Side-chain swaps in a minibinder against a HicA family toxin

The target was a type II toxin-antitoxin system HicA family toxin.

Target sequence: MKAISGKEFARILEKKGWKLIRVKGSHHIYMKEGNPARISVPIHGNKPLKKGLLRYFMKITRIKEEDLITKI

Starting binder sequence: SVIMKYFLKLKKLFLDYKKKVIKEKGILSKDEIDFLVDIINQGISFAKHVLEEGGYEDIIDWLEKSGFSKEFIKEFKRIYKKFEKEASQ

Co-folded model of the target and the binder:
Amino acid sequence: MKAISGKEFARILEKKGWKLIRVKGSHHIYMKEGNPARISVPIHGNKPLKKGLLRYFMKITRIKEEDLITKI
Amino acid sequence: SVIMKYFLKLKKLFLDYKKKVIKEKGILSKDEIDFLVDIINQGISFAKHVLEEGGYEDIIDWLEKSGFSKEFIKEFKRIYKKFEKEASQ
């Protein structure tokens, strides 16, 4: 699995219809209409997310590895 | 199941912690309460994922960075270690 920063993942969330609703410290909280989940993404410059946290986020958002690669 | 047994224990730990924080802070703004609720709910959800699929070191790191107390993290570790023991039987 490719290492990806919180900033990069947040951008992918936005492309998938998730919207930033709150920032507290480094935590950027996202929601998507019709979905009860809240995703608290830690953003620290270009620092990569821990892989276990990224896996968890991908599971609850249904974002696939192919989505992490596709930028265009 | 062993996963469900320990998920309920961890869920209770998170919910008890939420109550403790609210009681000790006295007056919290709506924004502070909303953030606490969001962080607690994400912690419960992440804990279930970790029991099912692993990621212990990742959730410990997340707990530390999210501002959970040392006492909370110690108890989380204790419960998780018991889960590991029981799950390996």

All structures and binding effects described here were predicted by a model, and experiments might show something different.

1. The first variant carried F35->R, in the binder's second helix, and was computed to be unfavorable. The phenylalanine had rested against target R22, K24, H27 and I29, and with arginine there the binder could not be placed reliably. The swap probably cost a useful nonpolar surface while bringing positive charge to an already basic patch. The starting design remained the template, the best design so far and the basis of the next variant.

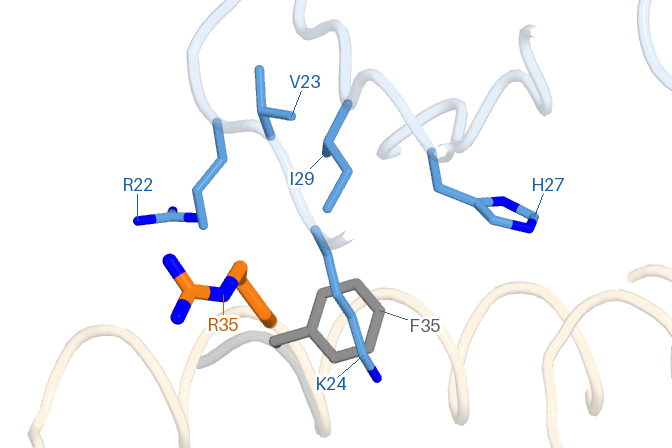
F35->R near target R22, K24, H27 and I29, with the old side chain in gray, the new one in orange and the target's residues in blue. Only one of the repeated predictions is pictured each time, with dashes for its possible hydrogen bonds; the text counts only contacts that most of the models share.

2. Farther along that helix, S45->F was also computed to be unfavorable. The serine had lain against target Y56 and formed a hydrogen bond with it. The variant had no dependable binding geometry, perhaps because a bulky ring could not fit so close to the tyrosine. The swap was dropped.

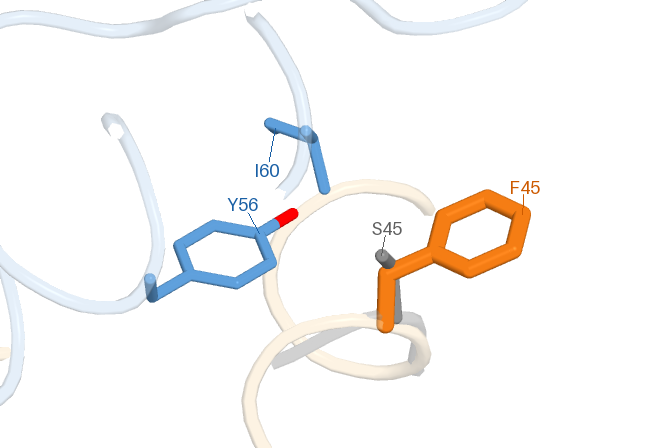
S45->F beside target Y56 and I60.

3. Next came F46->I, for which the prediction was unfavorable. Binder F46 had packed against L53 and Y56 on a target helix, whereas isoleucine left the complex uncertain. Both side chains are hydrophobic, so shape may have mattered: isoleucine branches next to the backbone and might cover this surface poorly. The template stayed as it was.

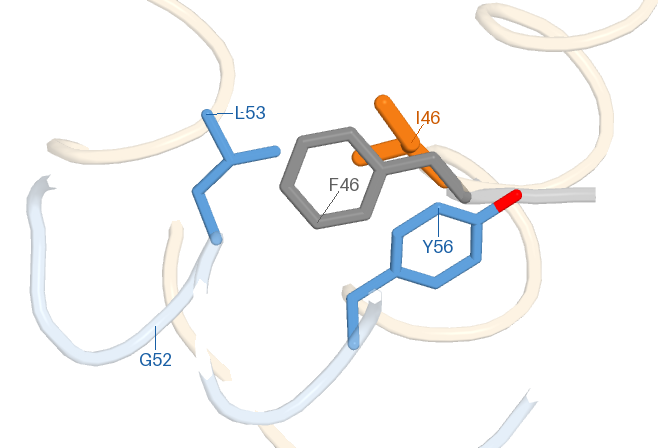
F46->I with target G52, L53 and Y56.

4. In the loop after the binder's second helix, G55->F was computed to be favorable. Glycine had made no lasting contact with the target, but the new ring lay against target K51, G52 and R55. A glycine in a helix, like the target's G52, leaves an exposed surface that a flat ring can cover. That packing apparently outweighed the loss of a salt bridge between binder E53 and target K59, and this variant became the template.

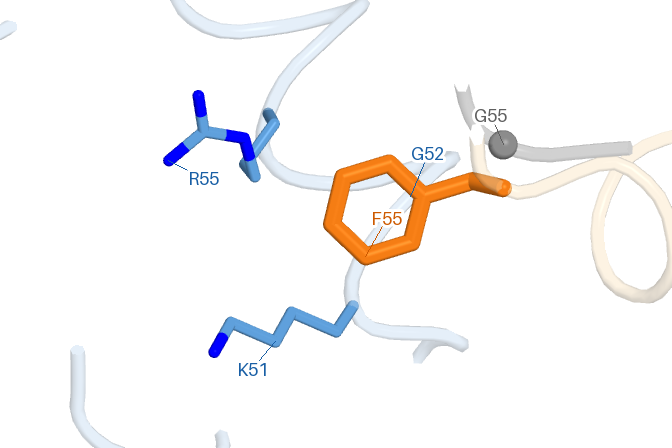
G55->F with target K51, G52 and R55.

5. The swap S45->G came out favorable in the prediction. Serine's hydrogen bond to target Y56 disappeared, and glycine only grazed that ring. Elsewhere, binder I39 met target H27, binder H49 reached target R55, and binder Q42 shifted its packing from target Y56 to F57. Taken with the phenylalanine result, this suggested that less bulk at position 45 let the helix settle better against the target. The glycine was carried forward.

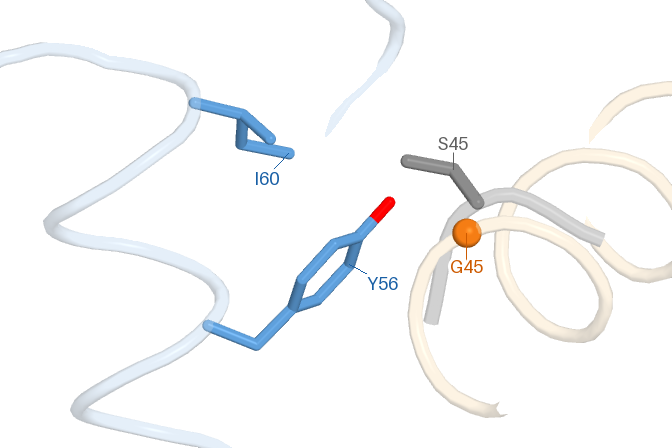
S45->G beside target Y56 and I60.

6. One helical turn later, H49->G was computed to be strongly unfavorable. Histidine had leaned on target R55 and Y56, and glycine kept no steady hold on either. Binder I39 also lost touch with target H27, and a new salt bridge from binder E53 to target R55 evidently did not compensate. Position 49 seemed to need a side chain long enough to reach the target helix, and the template kept its histidine.

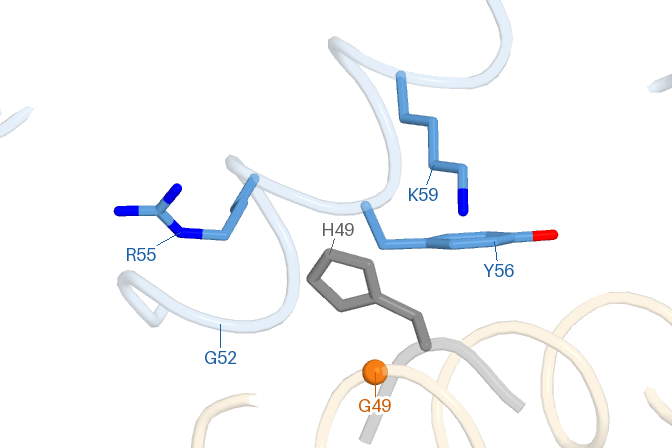
H49->G facing target G52, R55, Y56 and K59.

7. For E52->G, near the end of the binder's second helix, the computed effect was strongly unfavorable as well. The glutamate had formed a salt bridge with target K59, and without it no trustworthy bound arrangement emerged. Losing that charge pair was a plausible cause, although glycine might also have loosened the helix. The swap was not kept.

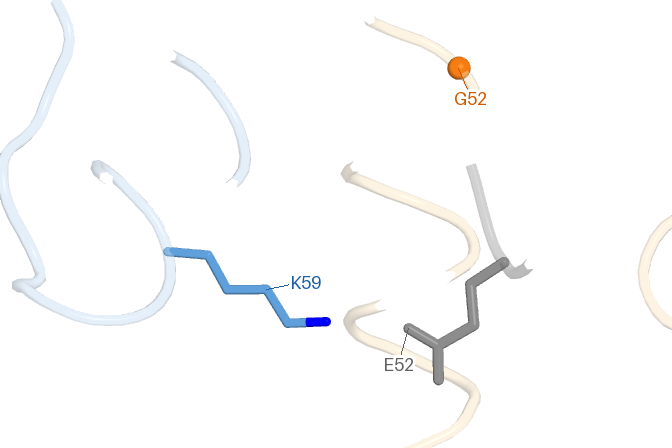
E52->G near target K59, with the variant laid onto the earlier design's pose.

8. The variant with F46->L was computed to be roughly neutral. Leucine preserved the packing against target L53 and Y56, though not the ring's contact with target G52. Meanwhile, binder D31 gained a salt bridge to target R22, and binder H49 a hydrogen bond to the backbone of target G52. Leucine branches farther from the backbone than isoleucine, which may explain why it was tolerated, although the two were tried on different templates. F46 stayed.

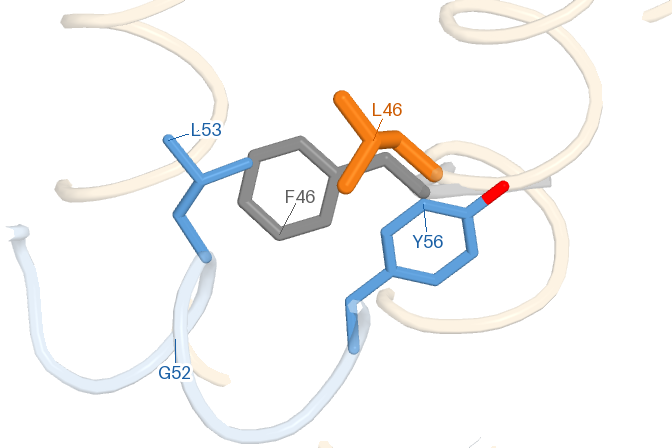
F46->L with target G52, L53 and Y56.

9. Swapping E53->F made essentially no difference to the prediction. In this template the glutamate had no persistent partner on the target. The new ring merely brushed target K59, while binder H49 lost its packing against target R55. Position 53 appeared too peripheral for a large hydrophobic group to pay off, and the template was unchanged.

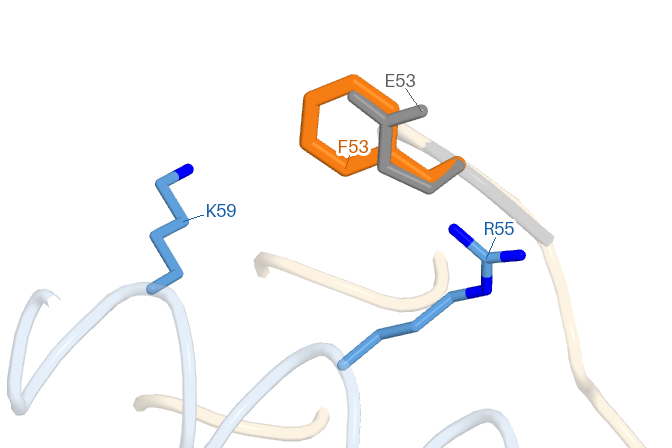
E53->F near target R55 and K59.

10. In the middle of the binder's second helix, Q42->M was computed to be strongly unfavorable. Glutamine had touched target S40 and F57 and made a hydrogen bond to the backbone of S40, in a strand. With methionine, the binder's position became uncertain. Methionine is similar in length but lacks the amide, which pointed to that hydrogen bond as an important anchor. Q42 was retained.

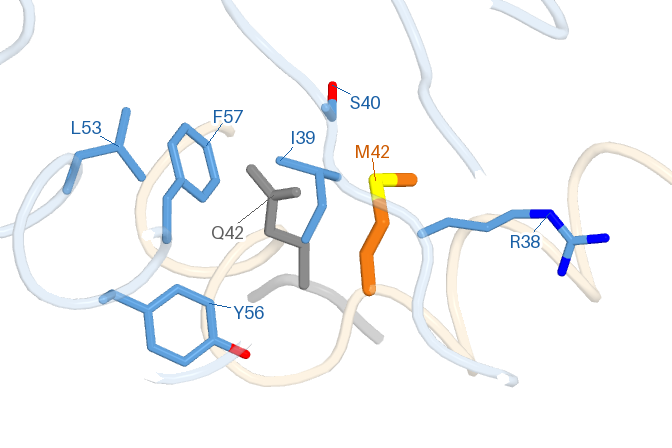
Q42->M among target R38, I39, S40, L53, Y56 and F57.

11. The computed result for H49->Y was favorable. Tyrosine kept histidine's contacts with target R55 and Y56 and extended them to K59. The long side chains of arginine and lysine offer nonpolar surface below their charged tips, and the larger ring probably covered more of it. This variant took over as the template.

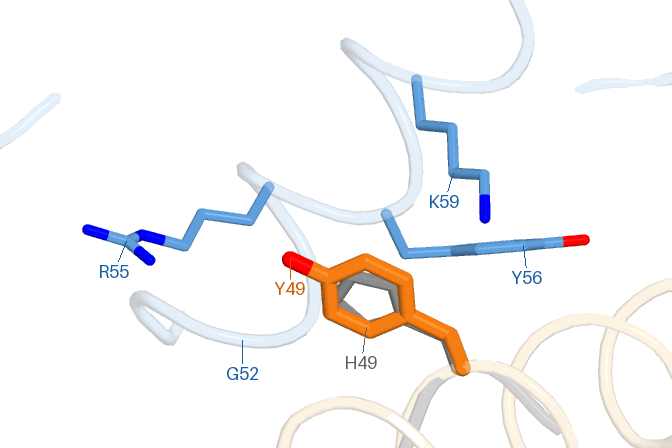
H49->Y facing target G52, R55, Y56 and K59.

12. Together, L28->K and Y49->F were computed to be favorable. Binder position 28, in a loop, had no stable target contact with either residue. Phenylalanine at 49 lay against target R55, Y56 and K59 as tyrosine had, so those contacts did not need the hydroxyl. Elsewhere, binder D38 gained a salt bridge with target R38. The contacts did not reveal which swap was responsible, and both entered the template.

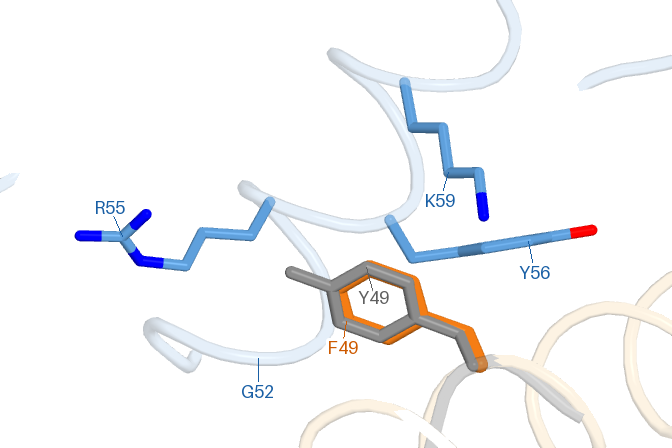
Y49->F facing target G52, R55, Y56 and K59.

13. Pairing Q42->W with K65->Q, in the binder's third helix, gave a strongly unfavorable prediction. Tryptophan spread over target I39, S40, L53, Y56, F57 and I60 but gave up the hydrogen bond to the S40 backbone. Binder K65 had sat near the like charge of target K47, whereas Q65 hydrogen-bonded to target H44. Binder S66 gained a hydrogen bond to target H27, and binder D38 lost its salt bridge to target R38. The added contacts seemingly could not replace the lost polar ones, though neither swap was tested alone. Both were discarded.

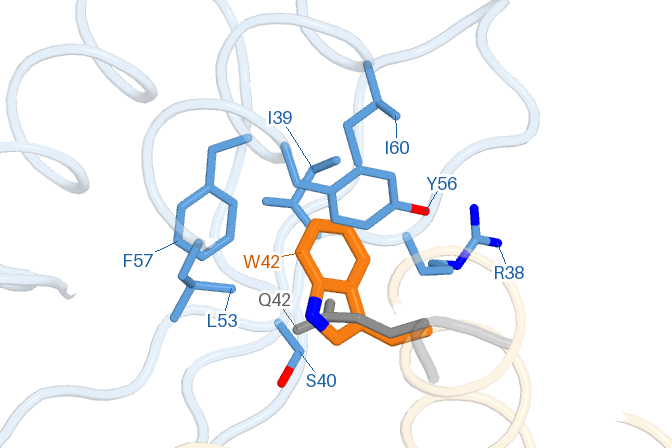
Q42->W among target R38, I39, S40, L53, Y56, F57 and I60.

14. The variant combining F46->P and E52->D was computed to be strongly unfavorable. Proline touched target Y56 but no longer G52 or L53, and the shorter aspartate failed to hold target K59. The interface also rearranged: binder Q42 met target R38, and binder W62 packed against target S40 and hydrogen-bonded to its backbone. Binder D34 lost its salt bridge to target R22, and binder F35 and I39 came away from target H27. A helix distorted by proline, the missing charge pair at 52, or both could have been responsible. The template stood.

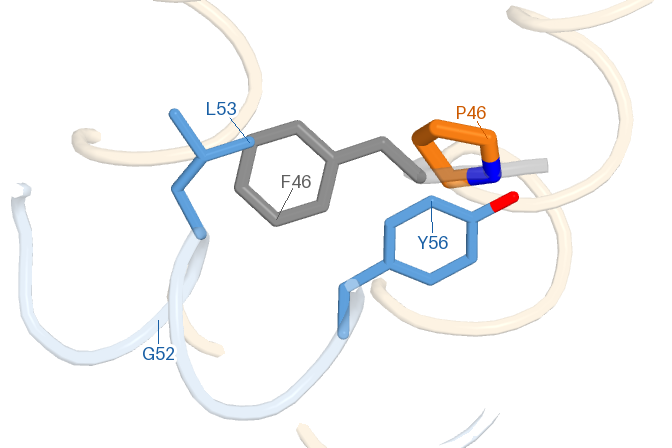
F46->P with target G52, L53 and Y56.

15. With F46->Y, the computed effect was about neutral. Tyrosine covered target G52, L53 and Y56 as phenylalanine had, and added a hydrogen bond to the backbone of L53. That bond may only have repaid the cost of taking a hydroxyl group out of water. The template kept phenylalanine.

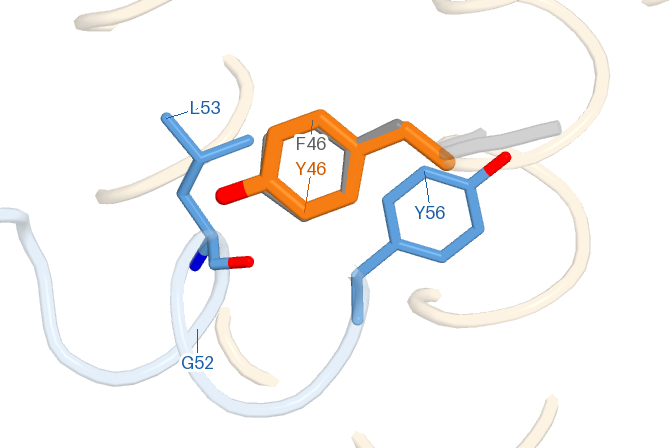
F46->Y with target G52, L53 and Y56.

16. The swaps Q42->Y and F46->L, made together, were computed to be strongly unfavorable. Tyrosine packed against target S40, Y56 and F57 without glutamine's hydrogen bond to the S40 backbone. Leucine lost target G52 but held L53 and Y56, and its backbone hydrogen-bonded to Y56. Once more, binder S66 gained a hydrogen bond to target H27 while binder D38 lost its salt bridge to target R38. Since F46->L alone had been neutral on an earlier template, replacing Q42 was the likelier cause. Neither swap was kept.

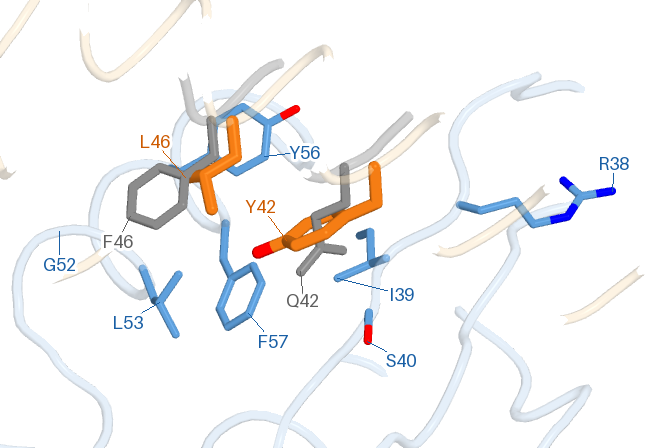
Q42->Y and F46->L among target R38, I39, S40, G52, L53, Y56 and F57.

The best design overall was variant 12, which differed from the start by L28->K, S45->G, H49->F and G55->F. It was computed to be far more favorable than the starting design, and its interface was predicted with confidence.

Final binder sequence: SVIMKYFLKLKKLFLDYKKKVIKEKGIKSKDEIDFLVDIINQGIGFAKFVLEEGFYEDIIDWLEKSGFSKEFIKEFKRIYKKFEKEASQ

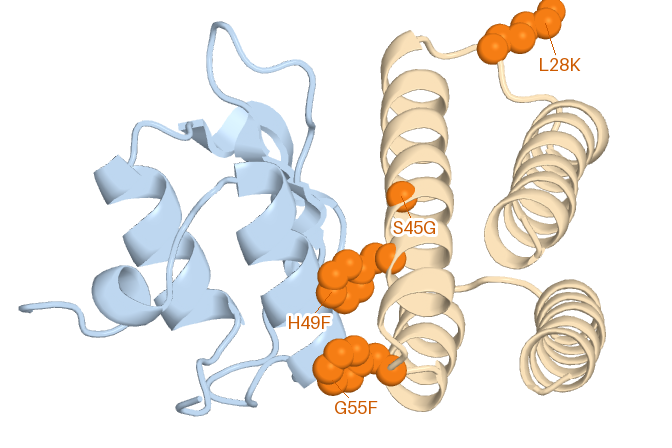
The whole final complex, with the target in pale blue, the binder in pale orange and the side chains that differ from the start as orange spheres.

Against this target, the predictions favored a binder helix that combined aromatic packing with acidic partners for a basic surface. Over the target's strands, binder F35 covered R22, K24, H27 and I29, with binder I39 also against H27. Binder D31, D34 and D38 paired with target R22, and D38 with target R38 as well. Position 42 did best as glutamine, probably because its amide could bond to the backbone of target S40.

Along the target helix, the predictions favored glycine at binder position 45, aromatic rings at 49 and 55, and glutamate at 52 to reach target K59. Binder position 46 accepted phenylalanine, tyrosine or leucine against target L53 and Y56. From the third helix, binder D58, D61 and W62 contacted the target stretch from K50 to L53, although no variant tested them.

The single swaps that the predictions disfavored were arginine at binder position 35, methionine at 42, a bulky ring at 45, isoleucine at 46, and glycine at 49 or 52. Aromatic rings at 42, proline at 46 and aspartate at 52 also looked best avoided, though that evidence came only from paired swaps.